Client: How can a small helical binder cover a site where oily side chains lie right beside charged and polar ones? My target is a death-on-curing family toxin from a type II toxin-antitoxin system in Piscirickettsia.

The target sequence: MIWINKLIVLQAHDTMIMQFGGSYGIRDEGLLESALIQPQQAFHYKEPKPDLYDLAAKYAYHLVKNHAFIDGNKRTALSTCLAFLEINGINTNYKEPALFYAIKELAASTITEFEFSSFLKAKNSTN

The starting minibinder: KKKKKKEEDEEEEEEEEERELEQFEADYRLLRVAFRALRDAKKAADAEGDGESSEEREEFAVEAFKKRLLEAARAARALQEASQRRRHRRH

In silico complex, binder last:
């Protein structure tokens, strides 16, 4: 299992801000670190063990909810989620509008982490 | 009047949402390319496994990721600027 490190997240965040604007910066580095450790802890301690989509969803959930960056928290949460799937051997092929609305709903708490995980698993068109 | 005002507010929200969606589309395409490049670089580094430390292999993979991410970001910015010029030309 390959976990997403903070340096990869920061690099992706800064590039997205550079591309489309917003304020650079971390509002709270401890909240960023806390979000990034959650999938690792869940995998080690939870039963039944979370699958790759559950872990990816946990990255997205905690990053968007912890709001560790000044701007780009939804974008960073989504990118980290997808990075985790890709680096662990899952090719992602999502319809962008569906993915956009799913992360918006997760951020607004209109869907749960479990519902977001179910979305990621059901809507990945790898065929 | 009130109905027309509500319709104008809804249209404005739809335009903002379209821009935000375009941003997510660009982000997804850019990042997927970069993350696949990172995965492939890590696989290649692990396969070579000869003479290089794991720290050197990780540094190589991170640098490949950064390079691909910057290339994809420059391409996405160029497309965005071209699209904005087309909309502004209608003035």
């Amino acid at each position: 299992m390959i976990w997403i490190n903070k340096l990869i997240v920061l690099q992706a965040h800064d590039t997205m801000i550079m591309q489309f604007g917003g304020s650079y910066g971390i509002r709270d580095e401890g909240l960023l670190e806390s979000a990034l450790i959650q999938p690792q802890q869940a995998f080690h301690y939870k039963e039944p063990k979370p699958d790759l989509y559950d872990l990816a969803a946990k990255y997205a959930y905690h990053l968007v909810k912890n709001h560790a960056f000044i701007d780009g928290n939804k974008r960073t949460a989504l990118s980290t989620c997808l990075a985790f799937l890709e680096i662990n051997g899952i090719n992602t092929n999502y319809k962008e509008p569906a993915l956009f609305y799913a992360i918006k709903e997760l951020a607004a708490s209109t869907i749960t982490e479990f519902e977001f995980s179910s979305f990621l698993k059901a809507k990945n068109s790898t065929n | 009047k009130k109905k027309k005002k509500k319709e104008e507010d809804e249209e404005e929200e739809e335009e903002e949402e379209e821009r935000e969606l375009e941003q997510f589309e660009a982000d997804y395409r850019l990042l997927r390319v970069a993350f696949r490049a990172l995965r492939d670089a890590k696989k290649a580094a692990d396969a070579e496994g000869d003479g290089e430390s794991s720290e050197e292999r990780e540094e190589f993979a991170v640098e490949a990721f950064k390079k691909r991410l910057l290339e994809a970001a420059r391409a996405a910015r160029a497309l965005q600027e071209a699209s904005q010029r087309r909309r502004h030309r209608r003035h």

Consultant: It has to bury the oily surface without stranding polar groups. The starting design lays its first helix across the site, with additional contacts from its second. All structures and outcomes here are computed rather than measured, with each effect coming from a comparison of predicted interfaces. Every mutant is built on, and judged against, the best design so far, which I call the working design.

Client: What happens with E20Y + K66Y?

Consultant: Predicted affinity is lower. Binder Glu20 originally lies against target Phe100, and binder Lys66 against target Gln11. The mutant has no reliable placement, so I cannot say what either tyrosine touches or which is responsible.

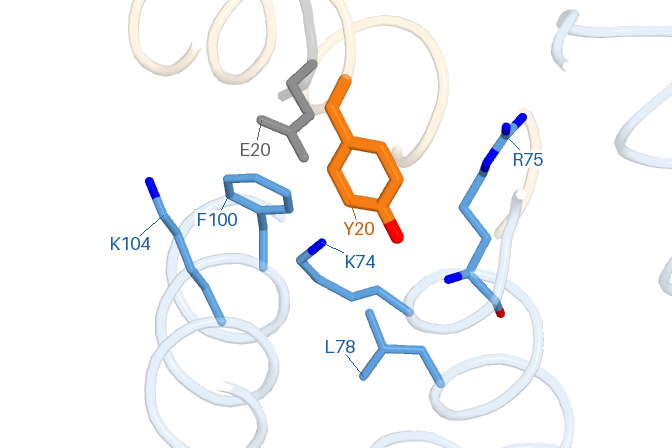
E20Y near target Lys74, Arg75, Phe100 and Lys104, with the old side chain gray, the new one orange and target residues blue. Dashes in these pictures mark polar contacts in a single prediction; the text goes by what most predictions agree on, which may be fewer bonds.

Client: And Y28F + R39K + K66R + Q84E?

Consultant: That set is predicted to weaken binding, and its pose is uncertain. Binder Tyr28 nestles against target Leu82 and Leu99 while hydrogen-bonding to the Thr92 to Tyr94 loop. Phenylalanine lacks the hydroxyl for such bonds, making it a plausible culprit, though the other mutations could contribute.

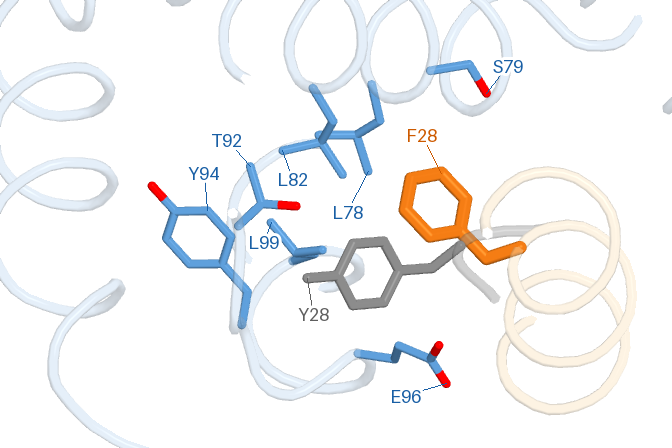
Y28F among target Leu82, Thr92, Tyr94, Glu96 and Leu99.

Client: How about F35M + L70T?

Consultant: The pair is predicted to be harmless, with no gain to keep. Binder Phe35 covers target Ser79, Leu82, Ala83 and Glu86, whereas methionine touches Ala83 and Ile87. Binder position 70 only grazes the target either way. A flexible hydrophobic chain may be an adequate substitute for the ring here.

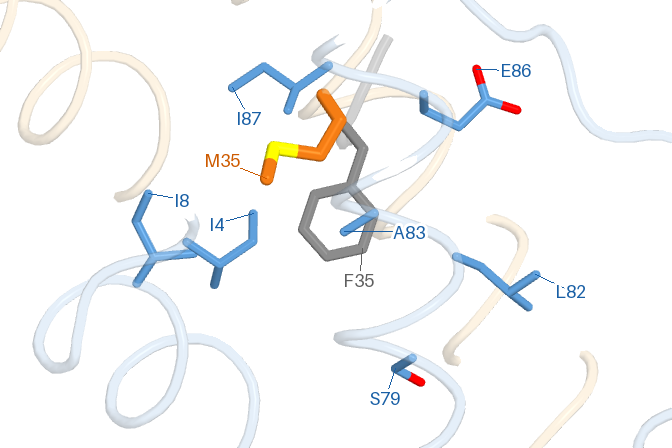
F35M beside target Ser79, Leu82, Ala83, Glu86 and Ile87.

Client: What does Q80N do?

Consultant: Predicted affinity is essentially unchanged. The shorter amide, on the binder's second helix, gives up glutamine's contact with target Phe20, which apparently contributes little.

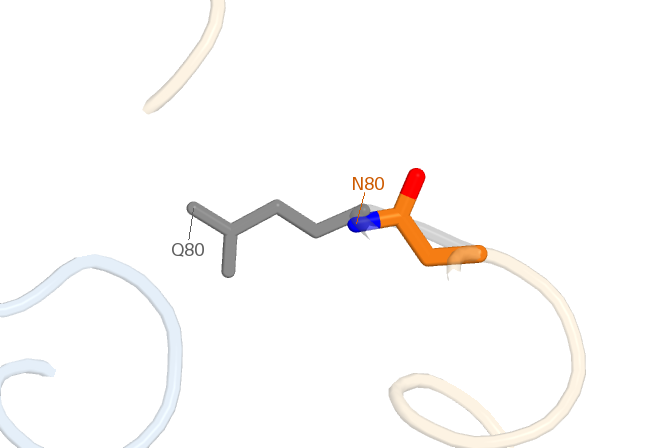
Q80N, with the old binder laid onto the new pose and no target residue near enough to draw.

Client: R36K keeps the positive charge. How does it fare?

Consultant: It is computed to be unfavorable, with no trustworthy pose. Binder Arg36 forms a salt bridge with target Glu86 and a hydrogen bond to the Thr92 backbone. Lysine's shorter reach and compact amino group may not serve both partners as arginine's broad guanidinium does.

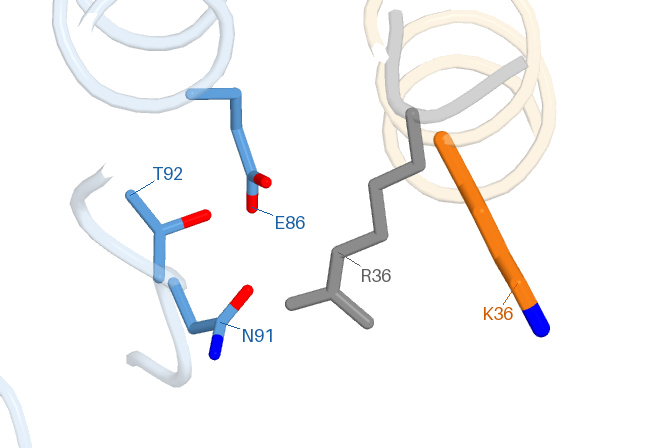
R36K near target Glu86, Asn91 and Thr92.

Client: What about F24W + D27M + L38M + R39K?

Consultant: This mutant outperforms the start in silico and becomes the working design. Binder Trp24 occupies the same pocket as phenylalanine, lined by target Lys74, Arg75, Leu78, Phe100 and Ile103. Where binder Asp27 touches only target Met16, methionine also reaches Phe20 and Arg75. Binder Met38 stays on target Ile87 and adds Glu86, while binder Lys39 retains the Glu86 salt bridge and Asn91 hydrogen bond. Replacing a carboxylate beside oily residues makes chemical sense, but no single mutation can take the credit.

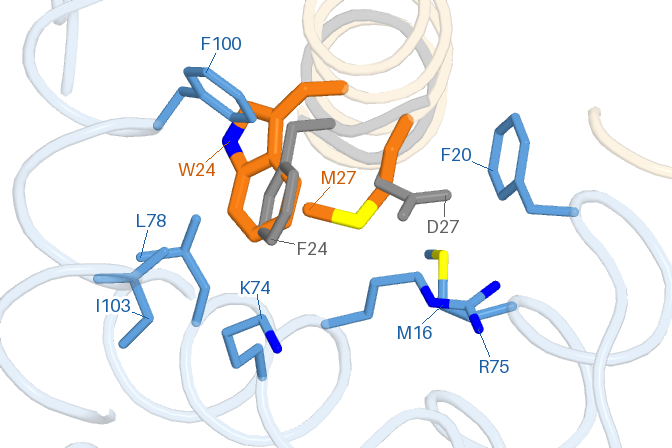
F24W + D27M against target Met16, Phe20, Arg75, Leu78 and Phe100.

Client: Does E17V matter?

Consultant: It is computed to be neutral and is left behind. Binder Glu17 hydrogen-bonds to target Tyr101, which valine merely brushes. That bond may be worth little because water can satisfy both partners.

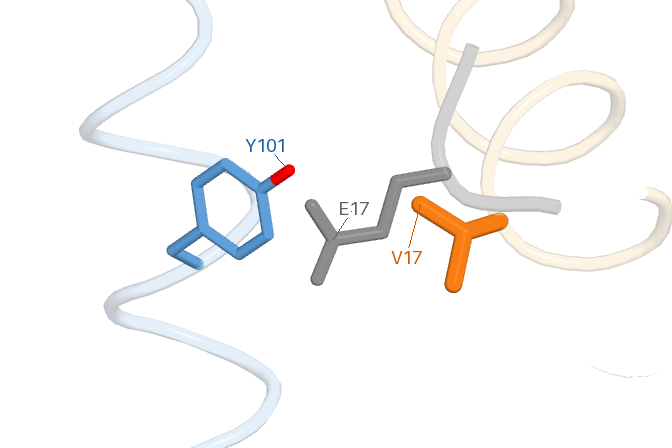
E17V beside target Tyr101.

Client: And E25A + V62T?

Consultant: Together they are predicted to strengthen binding, so both join the working design. Binder Glu25 has no persistent contact at this stage, but alanine settles against target Glu96, perhaps because charge repulsion is gone. On the second helix, binder Thr62 preserves valine's contact with target Ile8 and adds a hydrogen bond to Asn5. Threonine offers a similar branched shape with a polar group, although either mutation could supply the gain.

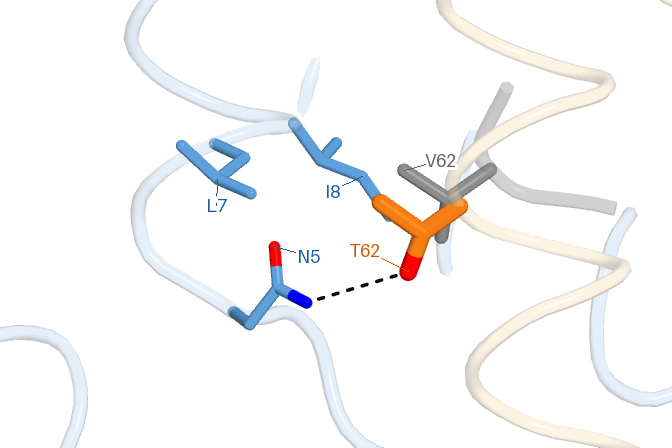
V62T beside target Asn5, Leu7 and Ile8.

Client: What comes of W24Y?

Consultant: Predicted affinity is higher, and the working design takes Tyr24. It touches the same pocket residues as tryptophan, so its own contacts do not explain the gain. Nearby, binder Glu17 and Glu20 form salt bridges with target Lys104 and Lys74, respectively. The smaller ring may let that stretch of helix seat better.

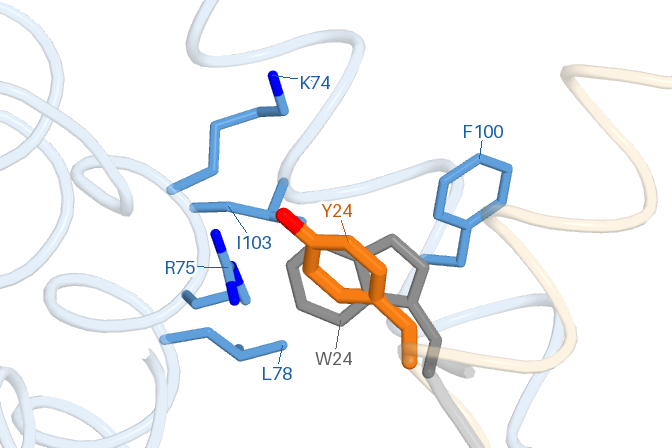
W24Y among target Lys74, Arg75, Leu78, Phe100 and Ile103.

Client: How does Q23D + Y24L compare?

Consultant: It underperforms in silico. Binder Gln23 rests on target Phe20 and hydrogen-bonds to its backbone, and aspartate does neither. Binder Leu24 keeps target Arg75 and Phe100 and picks up Lys104, but loses Lys74, Leu78 and Ile103. Either loss of contact could matter.

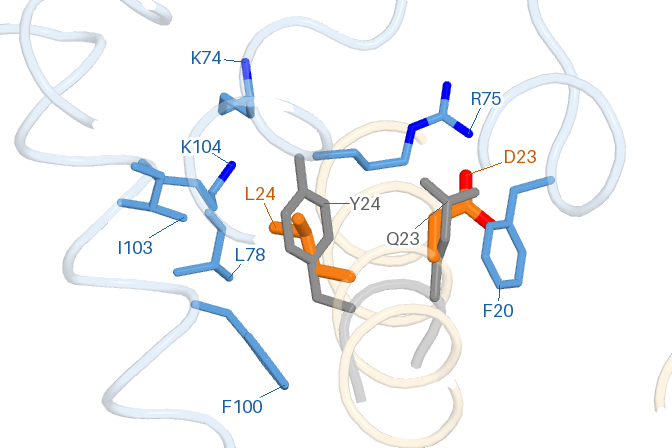
Q23D + Y24L near target Phe20, Arg75, Leu78 and Phe100.

Client: And Y24L + A82E?

Consultant: Predicted affinity is much lower. Binder position 82 has no lasting target contact as either residue, while Leu24 again misses target Lys74 and Leu78. Suspicion therefore falls on the leucine.

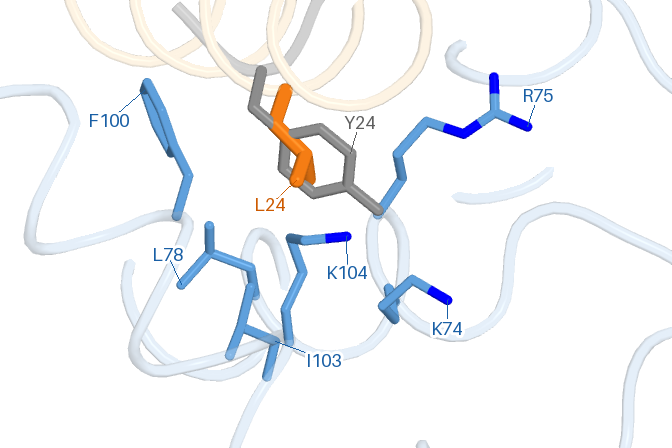
Y24L with target Lys74, Arg75, Leu78, Phe100, Ile103 and Lys104.

Client: What about Y24L alone?

Consultant: It is predicted to weaken binding sharply, so leucine needs no partner to do the damage. Target Lys74 and Leu78 go uncovered by it, and binder Glu17 loses target Phe100 and Tyr101. I infer that this pocket needs the length and flat face of an aromatic ring. The contacts leave unexplained why the drop is milder alongside Q23D.

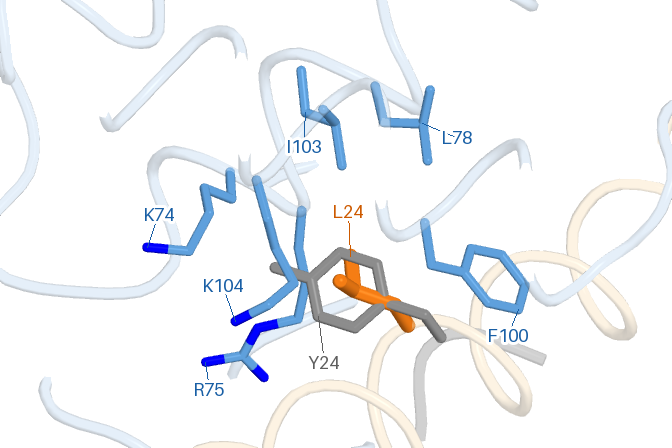
Y24L in the pocket around target Leu78, Phe100 and Ile103.

Client: What is the effect of E58Q + Q84K?

Consultant: Predicted affinity holds level, and neither is adopted. Binder Gln58 trades glutamate's contact with target Ile2 for a hydrogen bond to the Trp3 backbone, seemingly an even exchange. Binder position 84 stays unengaged.

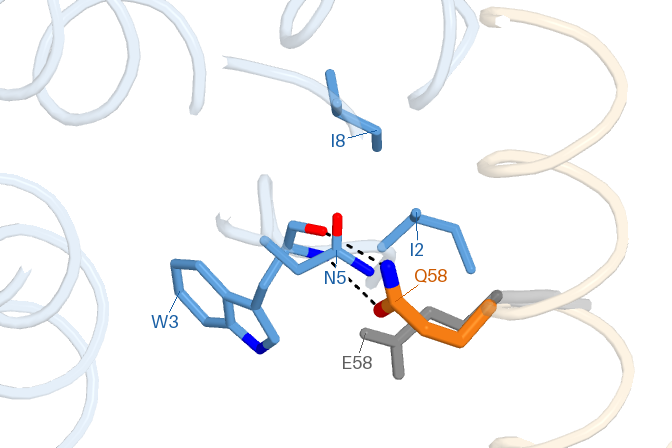
E58Q near target Ile2, Trp3, Asn5 and Ile8.

Client: How about E17Q + L31A + F35A + A73L?

Consultant: The combination is computed to be strongly unfavorable, and no dependable pose emerges. Binder Leu31 normally covers target Met16 and Ser79, and binder Phe35 covers Leu82, Ala83 and Glu86. Alanines would probably leave a hollow there. However, the mutant also removes the charge from binder Glu17 and enlarges binder Ala73 near target Thr15, so blame cannot be assigned.

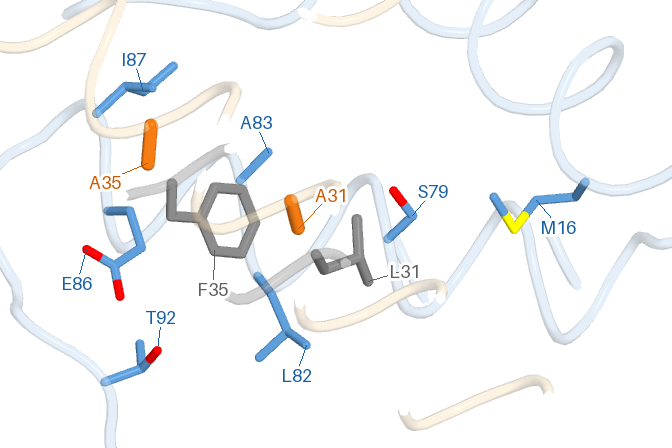
L31A + F35A facing target Met16, Ser79, Leu82, Ala83 and Glu86.

Client: And L30S + F35Y?

Consultant: This is predicted to be very harmful. Binder Ser30 loses leucine's contact with target Gln19. Binder Tyr35 keeps phenylalanine's partners and adds a hydrogen bond to the target Ser79 backbone, while binder Leu31 slips off target Met16. Burying the hydroxyl may cost more than its bond repays, or the loss of Leu30 may be responsible.

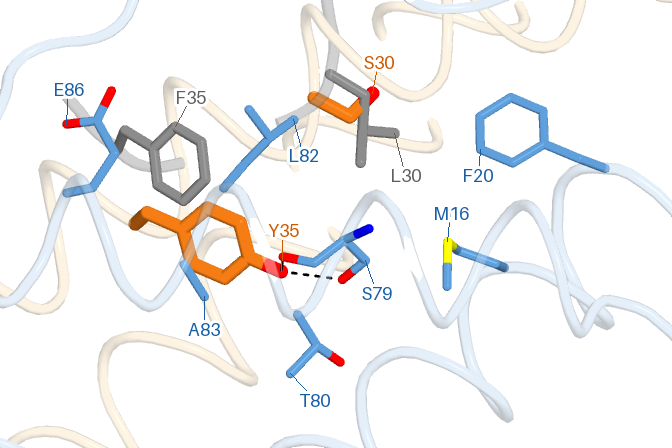
L30S + F35Y near target Met16, Phe20, Ser79, Leu82 and Ala83.

Client: What does Q80N do in the current working design?

Consultant: Once more it is computed to be neutral. Binder Gln80 only skims target Gln19, so little is lost when asparagine falls short of it.

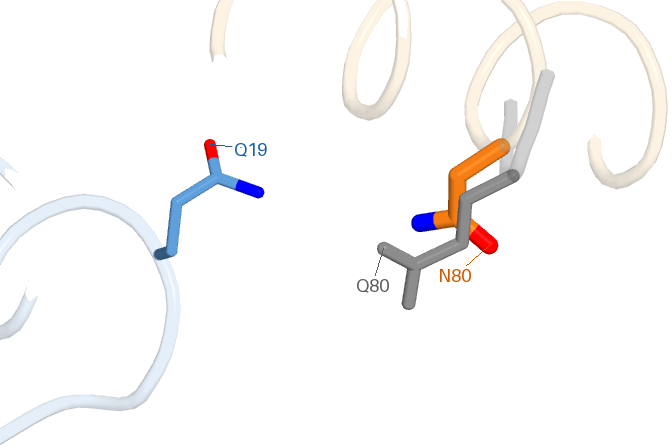
Q80N near target Gln19.

Client: What about M38L + A61L + L69H + R77L?

Consultant: It underperforms badly in silico. Binder Leu38 still touches target Ile87, but binder Leu61 loses alanine's contact with it. Binder His69 shifts from target Gln11 toward Ala12 and hydrogen-bonds to Thr15, while binder Leu77 forfeits arginine's hydrogen bond to the target Met18 backbone. The second helix may fit less snugly, though no mutation is isolated.

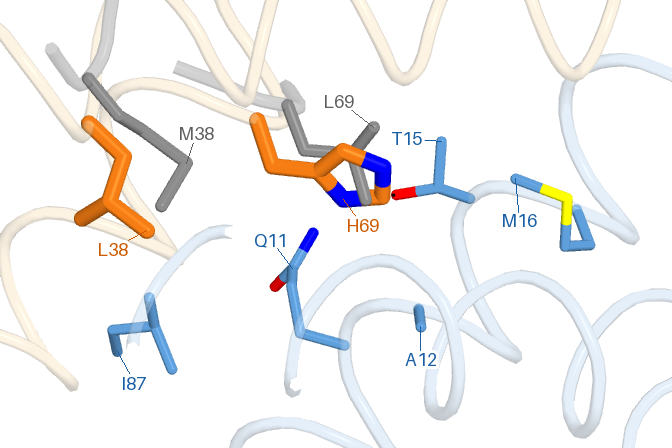
M38L + L69H with target Gln11, Ala12, Thr15, Met16 and Ile87.

Client: And R29E + E58Q?

Consultant: Predicted affinity stays about the same. Binder Glu29 loses arginine's salt bridge to target Glu96, and binder Gln58 again bonds to the target Trp3 backbone. The bridge seems dispensable, unless the mutations offset each other.

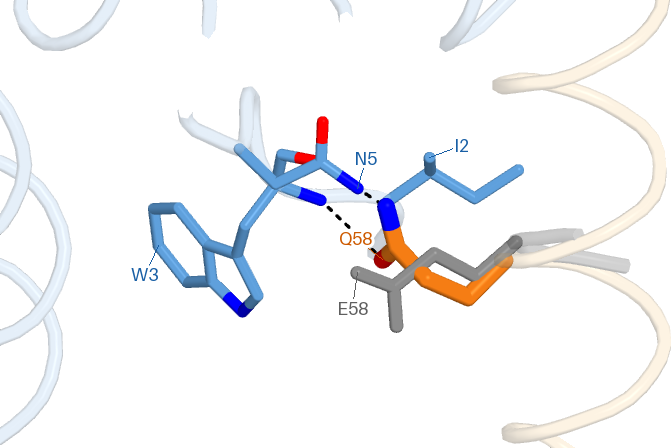
E58Q beside target Ile2, Trp3 and Asn5.

Client: Which design comes out on top?

Consultant: The working design reached with W24Y. Relative to the start it carries F24Y + E25A + D27M + L38M + R39K + V62T, with far higher predicted affinity and a confidently modelled interface.

Its sequence: KKKKKKEEDEEEEEEEEERELEQYAAMYRLLRVAFRAMKDAKKAADAEGDGESSEEREEFATEAFKKRLLEAARAARALQEASQRRRHRRH

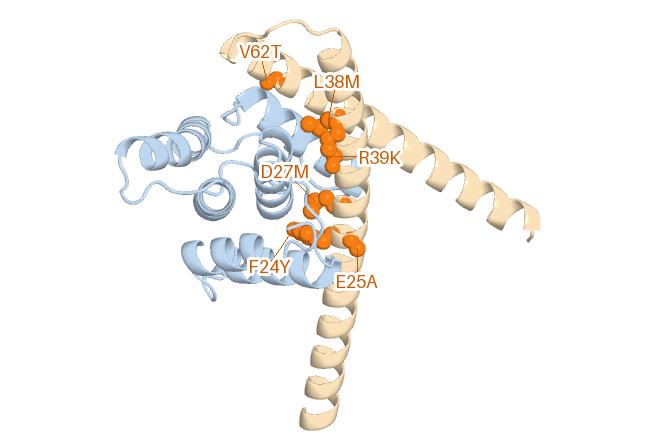
The whole final complex, with the target pale blue, the binder pale orange and side chains that differ from the start as orange spheres.

Client: So what does this target want from a binder?

Consultant: Most clearly, the predictions favor an aromatic ring at binder position 24, against target Leu78, Phe100 and Ile103, with tyrosine preferred over tryptophan. Along the same binder helix, the favored design has Tyr28 bonding to the target's Thr92 to Tyr94 loop, and hydrophobic Met27, Leu31, Phe35 and Met38 covering the surface from target Met16 and Phe20 to Ile87. Small, uncharged Ala25 faces target Glu96, and positive Lys39 meets target Glu86. On the binder's second helix, Thr62 and Arg77 supply hydrogen bonds, while Phe65 and Leu69 provide hydrophobic cover. These preferences are less certain, since they rest on combined mutations or contacts alone.

Binder positions 17, 29, 58, 80 and 84 appear tolerant of the substitutions tried. The predictions argue against leucine at binder position 24 and, in the starting background, lysine at 36. More tentatively, avoid stripping the hydroxyl from Tyr28, shrinking Leu31 and Phe35, or putting polar groups into the hydrophobic contacts, where an added hydrogen bond does not ensure higher predicted affinity.